# A helical minibinder against a Streptomyces SH3 domain-containing protein

The target was an SH3 domain-containing protein from Streptomyces, and the sequence used may represent a single domain of it. Its binding site was built mostly from strands and loops, with aromatic and aliphatic side chains set among many polar ones.

Target sequence: MRMRAKVVTTIAAGLLAAAGMSAPTAAAVGQDTRAPASGQTVTNTWVYTWTSANIRSCASTQCSINYTVPANYELSAICWAHGQWVSQNGVSHDKWVLLGSGSSWIWGGLLKGNQTGNVPNQC

Starting binder, 66 residues: MEEIRRDMKKIYEEQKEPMIKLQKIANEKGEDSEEYKKFREEFDKENKEKEDKLAEKYGEEYNLLL

Predicted structure:
């Protein structure tokens, strides 16, 4: 183990994800499309894709795809973080958006609005 | 298919050490510090150049991975 970081242990997760153990995407989709639980003071930001998008398990295209969404799809976002640098159609940056499940990420350039789909808070 | 994934992985792996350095600067001096801003600018410039070339090389195949 080169590091103790939670992300480092995912080296083997690529093989485990390929083994087909993960069917948590149905639960993630539900949490990624709903407002925060009732009684919470945490607010979400609604974001909208402008094109079809892969929703990833971490802020990188090297991470497994949790699920895919079409254009104009509404998602519940928590915060944004720096991740893999990506370029598309003249837009180039490394800002990724964490979705409501806490385990789903989308590159901000796939969202309508600014570089983070108008998500204000950094994680 | 295999070629684009390898190329993307290679460039992403090259980003890791500078990202760790950026995070260290952010933790110690803040993202508003001149040291962070300067290193971030160089990092962004280099990665934009690499990723733009990759996206140009593969076209729509690159977009499908996003």

All structures and effects described here were computed by a structure prediction model, not measured, and may not reflect real binding.

The binder had three helices. Helix 1 lay along the target's S60–Q62 loop and reached Q84, while helix 2 covered target W85 and met H82 and D94. Helix 3 and the C-terminal tail ran past target V86–Q88 to N54, R56, W107 and L110. Each design carried one or two substitutions and was compared with the current lead, initially the starting binder.

## The binder's tail and its polar contacts

The model predicted that E31R+L66K greatly weakened the interface. In the current lead, binder E31 hydrogen-bonded to target Q122. The terminal L66 rested against target V86, Q88, W107 and L110, while its backbone bonded to that of N54. The variant could not be placed reliably, so its contacts were unknown. A charged lysine plausibly suited this largely nonpolar patch poorly, although the charge reversal at position 31 may also have mattered.

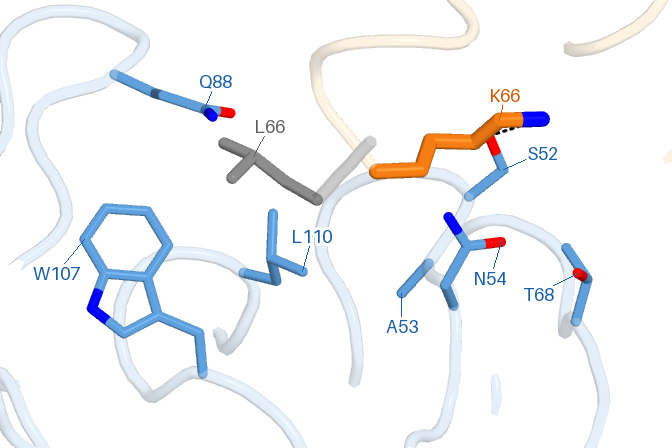
Binder L66K near target N54, Q88, W107 and L110, with the old side chain in gray, the new one in orange and target residues in blue. Only one of the repeated predictions is pictured each time, with dashes for its possible hydrogen bonds; a bond that most other predictions lack is treated as absent in the text.

For R40S, the modelled interface was far poorer than that of the current lead. Binder R40, in helix 2, had lain against target H82, hydrogen-bonded to it and formed a salt bridge with D94. No dependable arrangement emerged with serine, which probably lacked both the reach and the charge to take over these roles.

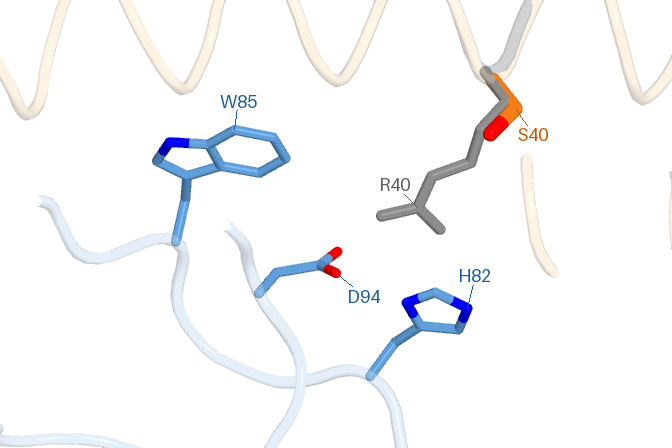
Binder R40S, overlaid on the earlier pose, beside target H82, W85 and D94.

With L65F introduced, the predicted affinity fell. Binder L65, at the end of helix 3, had used its backbone to hydrogen-bond to target R56. Phenylalanine has the same backbone groups, so that contact did not explain the loss, and the variant's position on the target was uncertain.

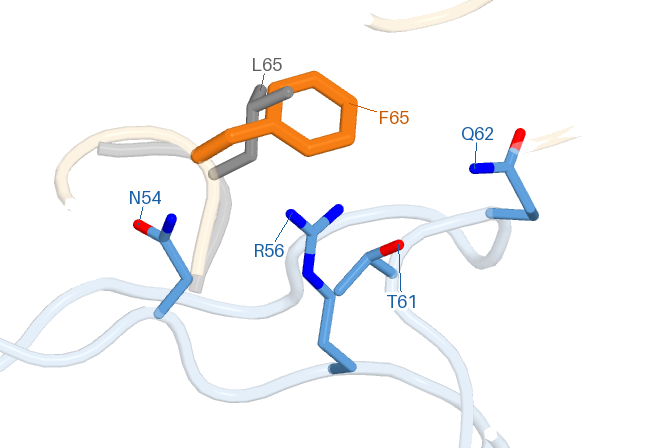
Binder L65F near target N54, R56, T61 and Q62.

The Q15A+L66M variant was expected to bind much less avidly than the current lead, and its binding mode was unresolved. Alanine could not supply the hydrogen bond from binder Q15, in helix 1, to the backbone of target W85. Methionine kept the tail nonpolar but exchanged a branched side chain for a more flexible one. Either substitution could have been responsible.

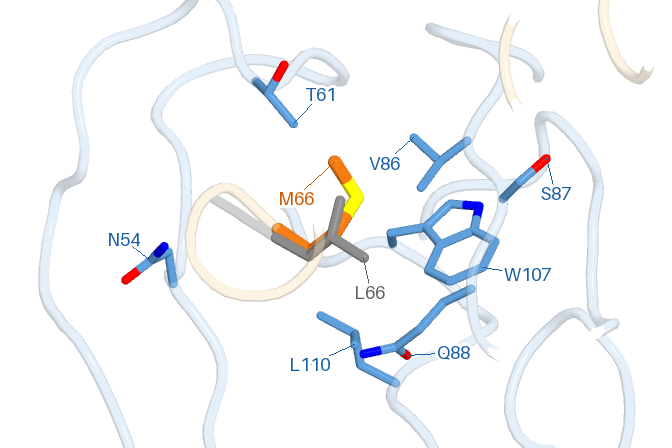
Binder L66M, overlaid on the earlier pose, among target V86, Q88, W107 and L110.

For E31M+K48W, the computed strength of binding shrank sharply. Binder E31 had offered a carboxylate to target Q122, and K48, in helix 2, had lain across target W85 and S92. The model found no convincing placement for the variant. Lysine's slender hydrocarbon stem can settle on an aromatic ring, and a rigid tryptophan may have been too bulky there, though the loss of the glutamate could have contributed.

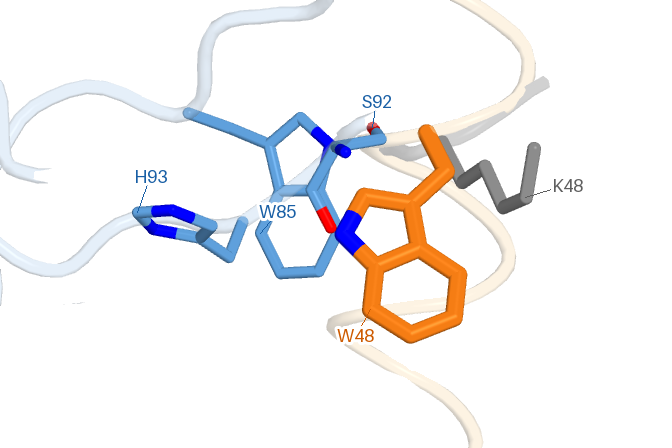
Binder K48W, overlaid on the earlier pose, beside target W85, S92 and H93.

The model indicated that L65Y+L66R severely weakened the interface. The two binder leucines had made backbone hydrogen bonds to target R56 and N54, and L66 had covered the patch around target W107. No trustworthy complex replaced that arrangement. The pair combined an aromatic ring at position 65, already unfavorable as phenylalanine, with another positive charge at position 66.

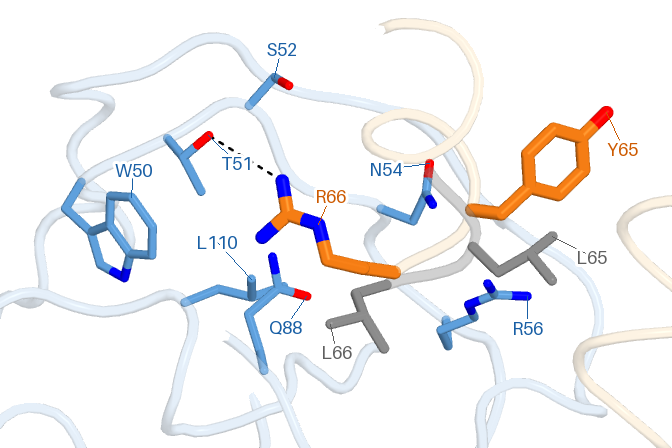
Binder L65Y+L66R near target N54, R56, Q88 and L110.

## The flanks of binder helices 1 and 2

For K16Y+A55M, the predicted interface was poorer than that of the current lead. Binder K16, in helix 1, had no consistent partner on the target, and A55, in helix 2, only grazed target S87. Methionine may have crowded that spot, but the variant's placement was unreliable and the old contacts offered little explanation.

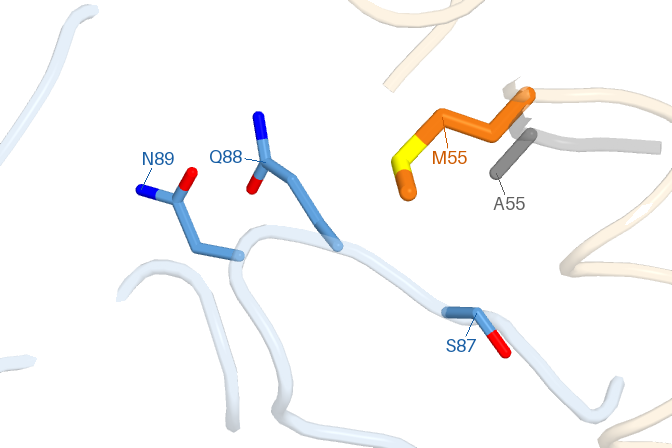
Binder A55M beside target S87, Q88 and N89.

With R5E+K9M introduced, the modelled affinity dropped. Both binder positions faced target Q62 from helix 1, R5 brushing it and K9 lying against it. The substitutions removed two positive charges and added a negative one. Since glutamine is neutral and the new arrangement was uncertain, the cause remained unclear.

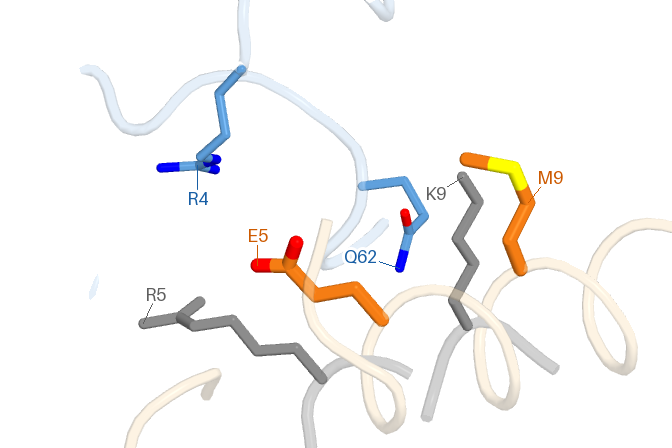
Binder R5E+K9M with target R4 and Q62.

The R40Q+D52P variant was predicted to bind less avidly than the current lead, and it had no well-defined position on the target. Glutamine could not reproduce the salt bridge from binder R40 to target D94, consistent with the serine result. Proline replaced binder D52, a hydrogen-bond partner of target S87, and may also have distorted helix 2.

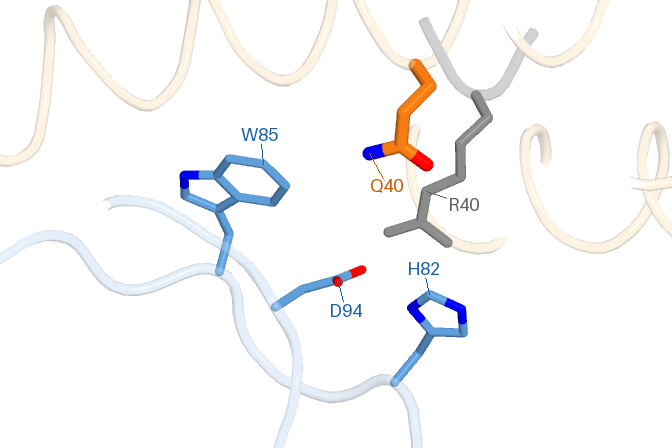
Binder R40Q near target H82, W85 and D94.

For M8L+K48T, the expected strength of binding declined steeply. Binder M8, in helix 1, had touched target T61, while K48 had spanned target W85 and S92. The variant could not be positioned with confidence. Threonine is short and fits helices poorly, so it may have failed to cover W85, but its effect was inseparable from that of the leucine.

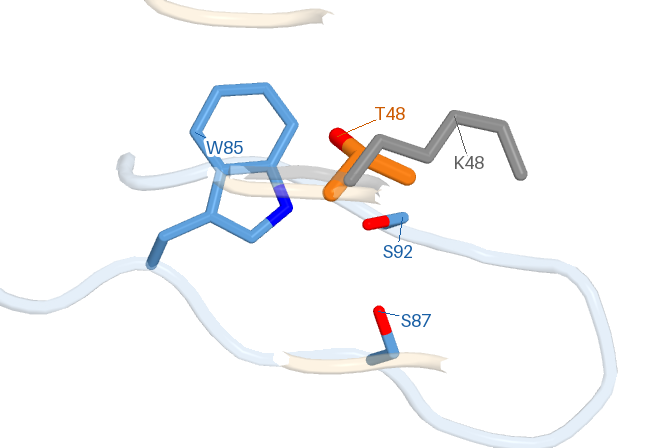
Binder K48T, overlaid on the earlier pose, beside target W85, S87 and S92.

## Binder contacts around target W85

The model predicted that D44N+N47A greatly strengthened the interface. Both helix 2 positions lay against target W85 before and after, but binder D44 had also held a negative charge close to target D94. Asparagine kept the shape without the charge, probably relieving repulsion. Alanine offered the tryptophan a small, nonpolar, helix-favoring neighbor. Neither substitution was tested alone.

The binder also shifted, and its L65 gained a backbone hydrogen bond to target N54. Binder Y12 left target S60 and Q84, and binder Q15 lost its bond to the backbone of target W85, so those contacts appeared dispensable in this pose. This design became the current lead.

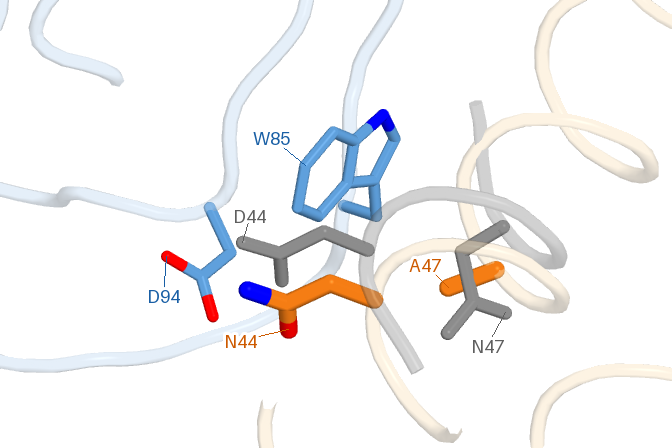
Binder D44N+N47A beside target W85 and D94.

For K48W+D52L, the computed interface was much poorer than that of the current lead. Binder K48 had rested on target W85 and S92, and D52 had hydrogen-bonded to target S87. No reliable complex was obtained. Two bulky hydrophobic residues now stood where the lead had met a pair of serines, which plausibly preferred polar partners.

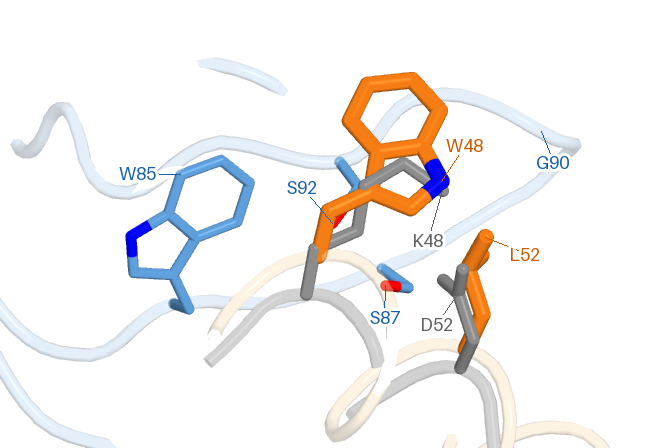
Binder K48W+D52L near target W85, S87, G90 and S92.

With E51I introduced, the predicted affinity decreased. Binder E51, in helix 2, had touched target W85, whereas isoleucine reached W85, V86 and S87. The pose moved: binder K9 returned to target Q62 and binder Y12 to target S60 and Q84, while binder Y62 lost target V86. The broader contact did not explain the decline. Isoleucine branches close to the backbone and may have seated the helix less well.

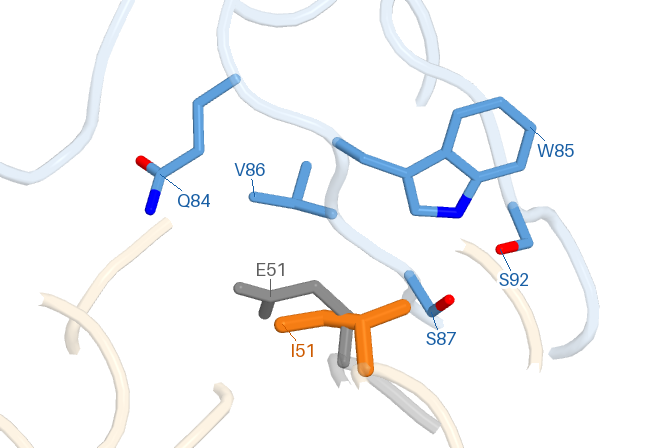
Binder E51I beside target W85, V86 and S87.

The M8Q+D52L variant was expected to bind far less avidly than the current lead. Binder M8 had only skimmed target T61, Q62 and Q84, and glutamine formed a hydrogen bond to T61. At binder position 52, leucine still touched target S87 but gave up the aspartate's hydrogen bond to it. Both designs containing D52L did badly, which suggested that this bond mattered, although the substitution was never isolated.

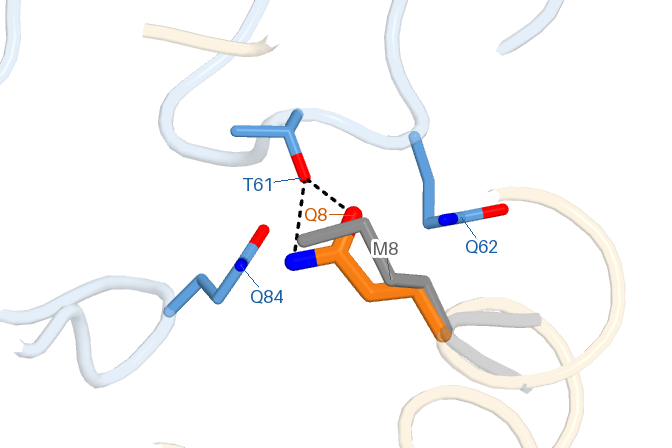
Binder M8Q near target T61, Q62 and Q84, with the old binder overlaid on the new pose.

## The target's W85–Q88 stretch

For Y62L, the predicted strength of binding grew. Binder Y62, in helix 3, had lain on target V86 and hydrogen-bonded to the backbone of S87. Leucine instead settled against target Q88, and the binder repositioned. The backbone of binder G59 and binder N63 each gained a hydrogen bond to target Q88, and binder E51 reached target V86, while the backbone bond from binder L65 to target N54 disappeared. The smaller side chain apparently let this end of the binder fit around Q88. The design became the current lead.

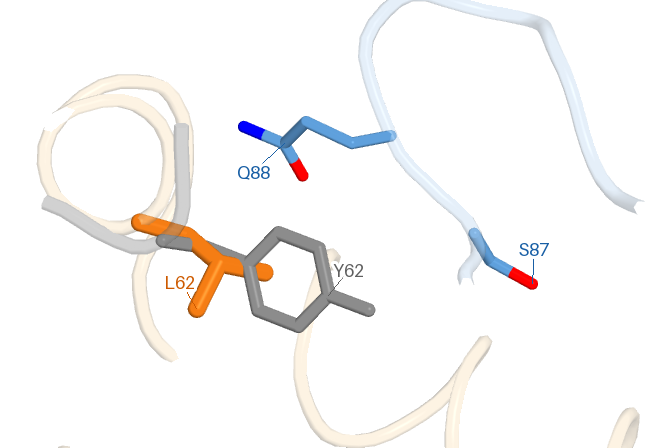
Binder Y62L beside target S87 and Q88, with the old binder overlaid on the new pose.

The model indicated that K48L+L66A weakened the interface drastically, and it left the binding mode unsettled. Binder K48 had covered target W85, and L66 had contacted target V86, Q88, W107 and L110. Alanine was probably too small to fill the latter patch, while leucine lacked lysine's length and charge. Their separate costs were unknown.

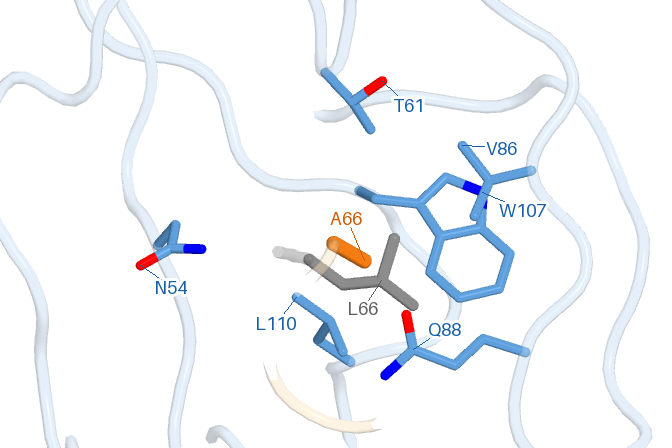
Binder L66A among target V86, Q88, W107 and L110.

For Q15L+E51Y, the modelled interface was better than that of the current lead. Binder position 15 had no lasting target contact as either glutamine or leucine. Binder Y51 kept the glutamate's contacts with target W85 and V86, and its flat ring may have matched them better than a carboxylate or the branched isoleucine. Elsewhere, binder Y12 regained target Q84, binder R40 hydrogen-bonded to target H82, and binder D52 bonded to target S92. Leucine could have helped indirectly, so the gain belonged to the pair, and both were kept.

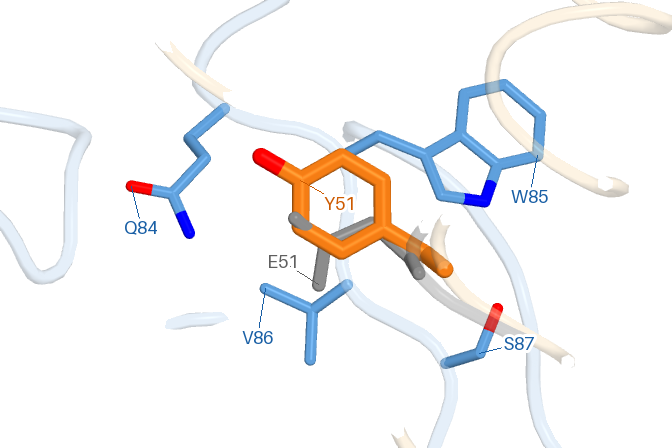
Binder E51Y beside target Q84, W85, V86 and S87.

## The interface as a whole

The best design overall carried Q15L+D44N+N47A+E51Y+Y62L. Its interface was modelled with confidence and predicted to be far better than that of the starting binder.

Final binder: MEEIRRDMKKIYEELKEPMIKLQKIANEKGEDSEEYKKFREEFNKEAKEKYDKLAEKYGEELNLLL

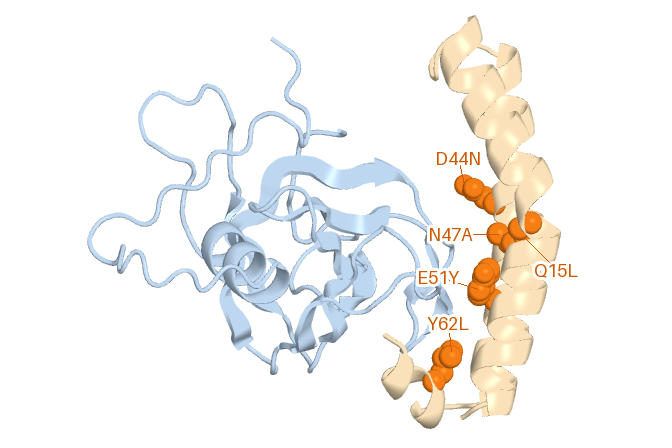
The final complex, with the target in pale blue, the binder in pale orange and the side chains that differ from the start as orange spheres.

The predictions favored surrounding target W85 with a neutral N44, a small A47, a long, flexible K48 and an aromatic Y51 from the binder. Beside these, they favored binder R40 for its charge and reach toward target D94 and H82, and binder D52 as a polar partner for target S87 and S92. Target Q88 was best met by a compact L62, with hydrogen bonds from binder G59 and N63. In the tail, the backbone of binder L64–L66 engaged target N54 and R56, and the L66 side chain covered V86, Q88, W107 and L110.

The clearest things to avoid, each predicted from a single substitution, were serine at binder position 40, isoleucine at 51 and phenylalanine at 65. Paired substitutions gave less certain warnings against a negative charge at 44, near target D94, and against replacing binder K48, D52 or L66. The predictions favored side chains matched in shape and charge to their target neighbors, and added hydrophobicity alone was no dependable route to a better interface.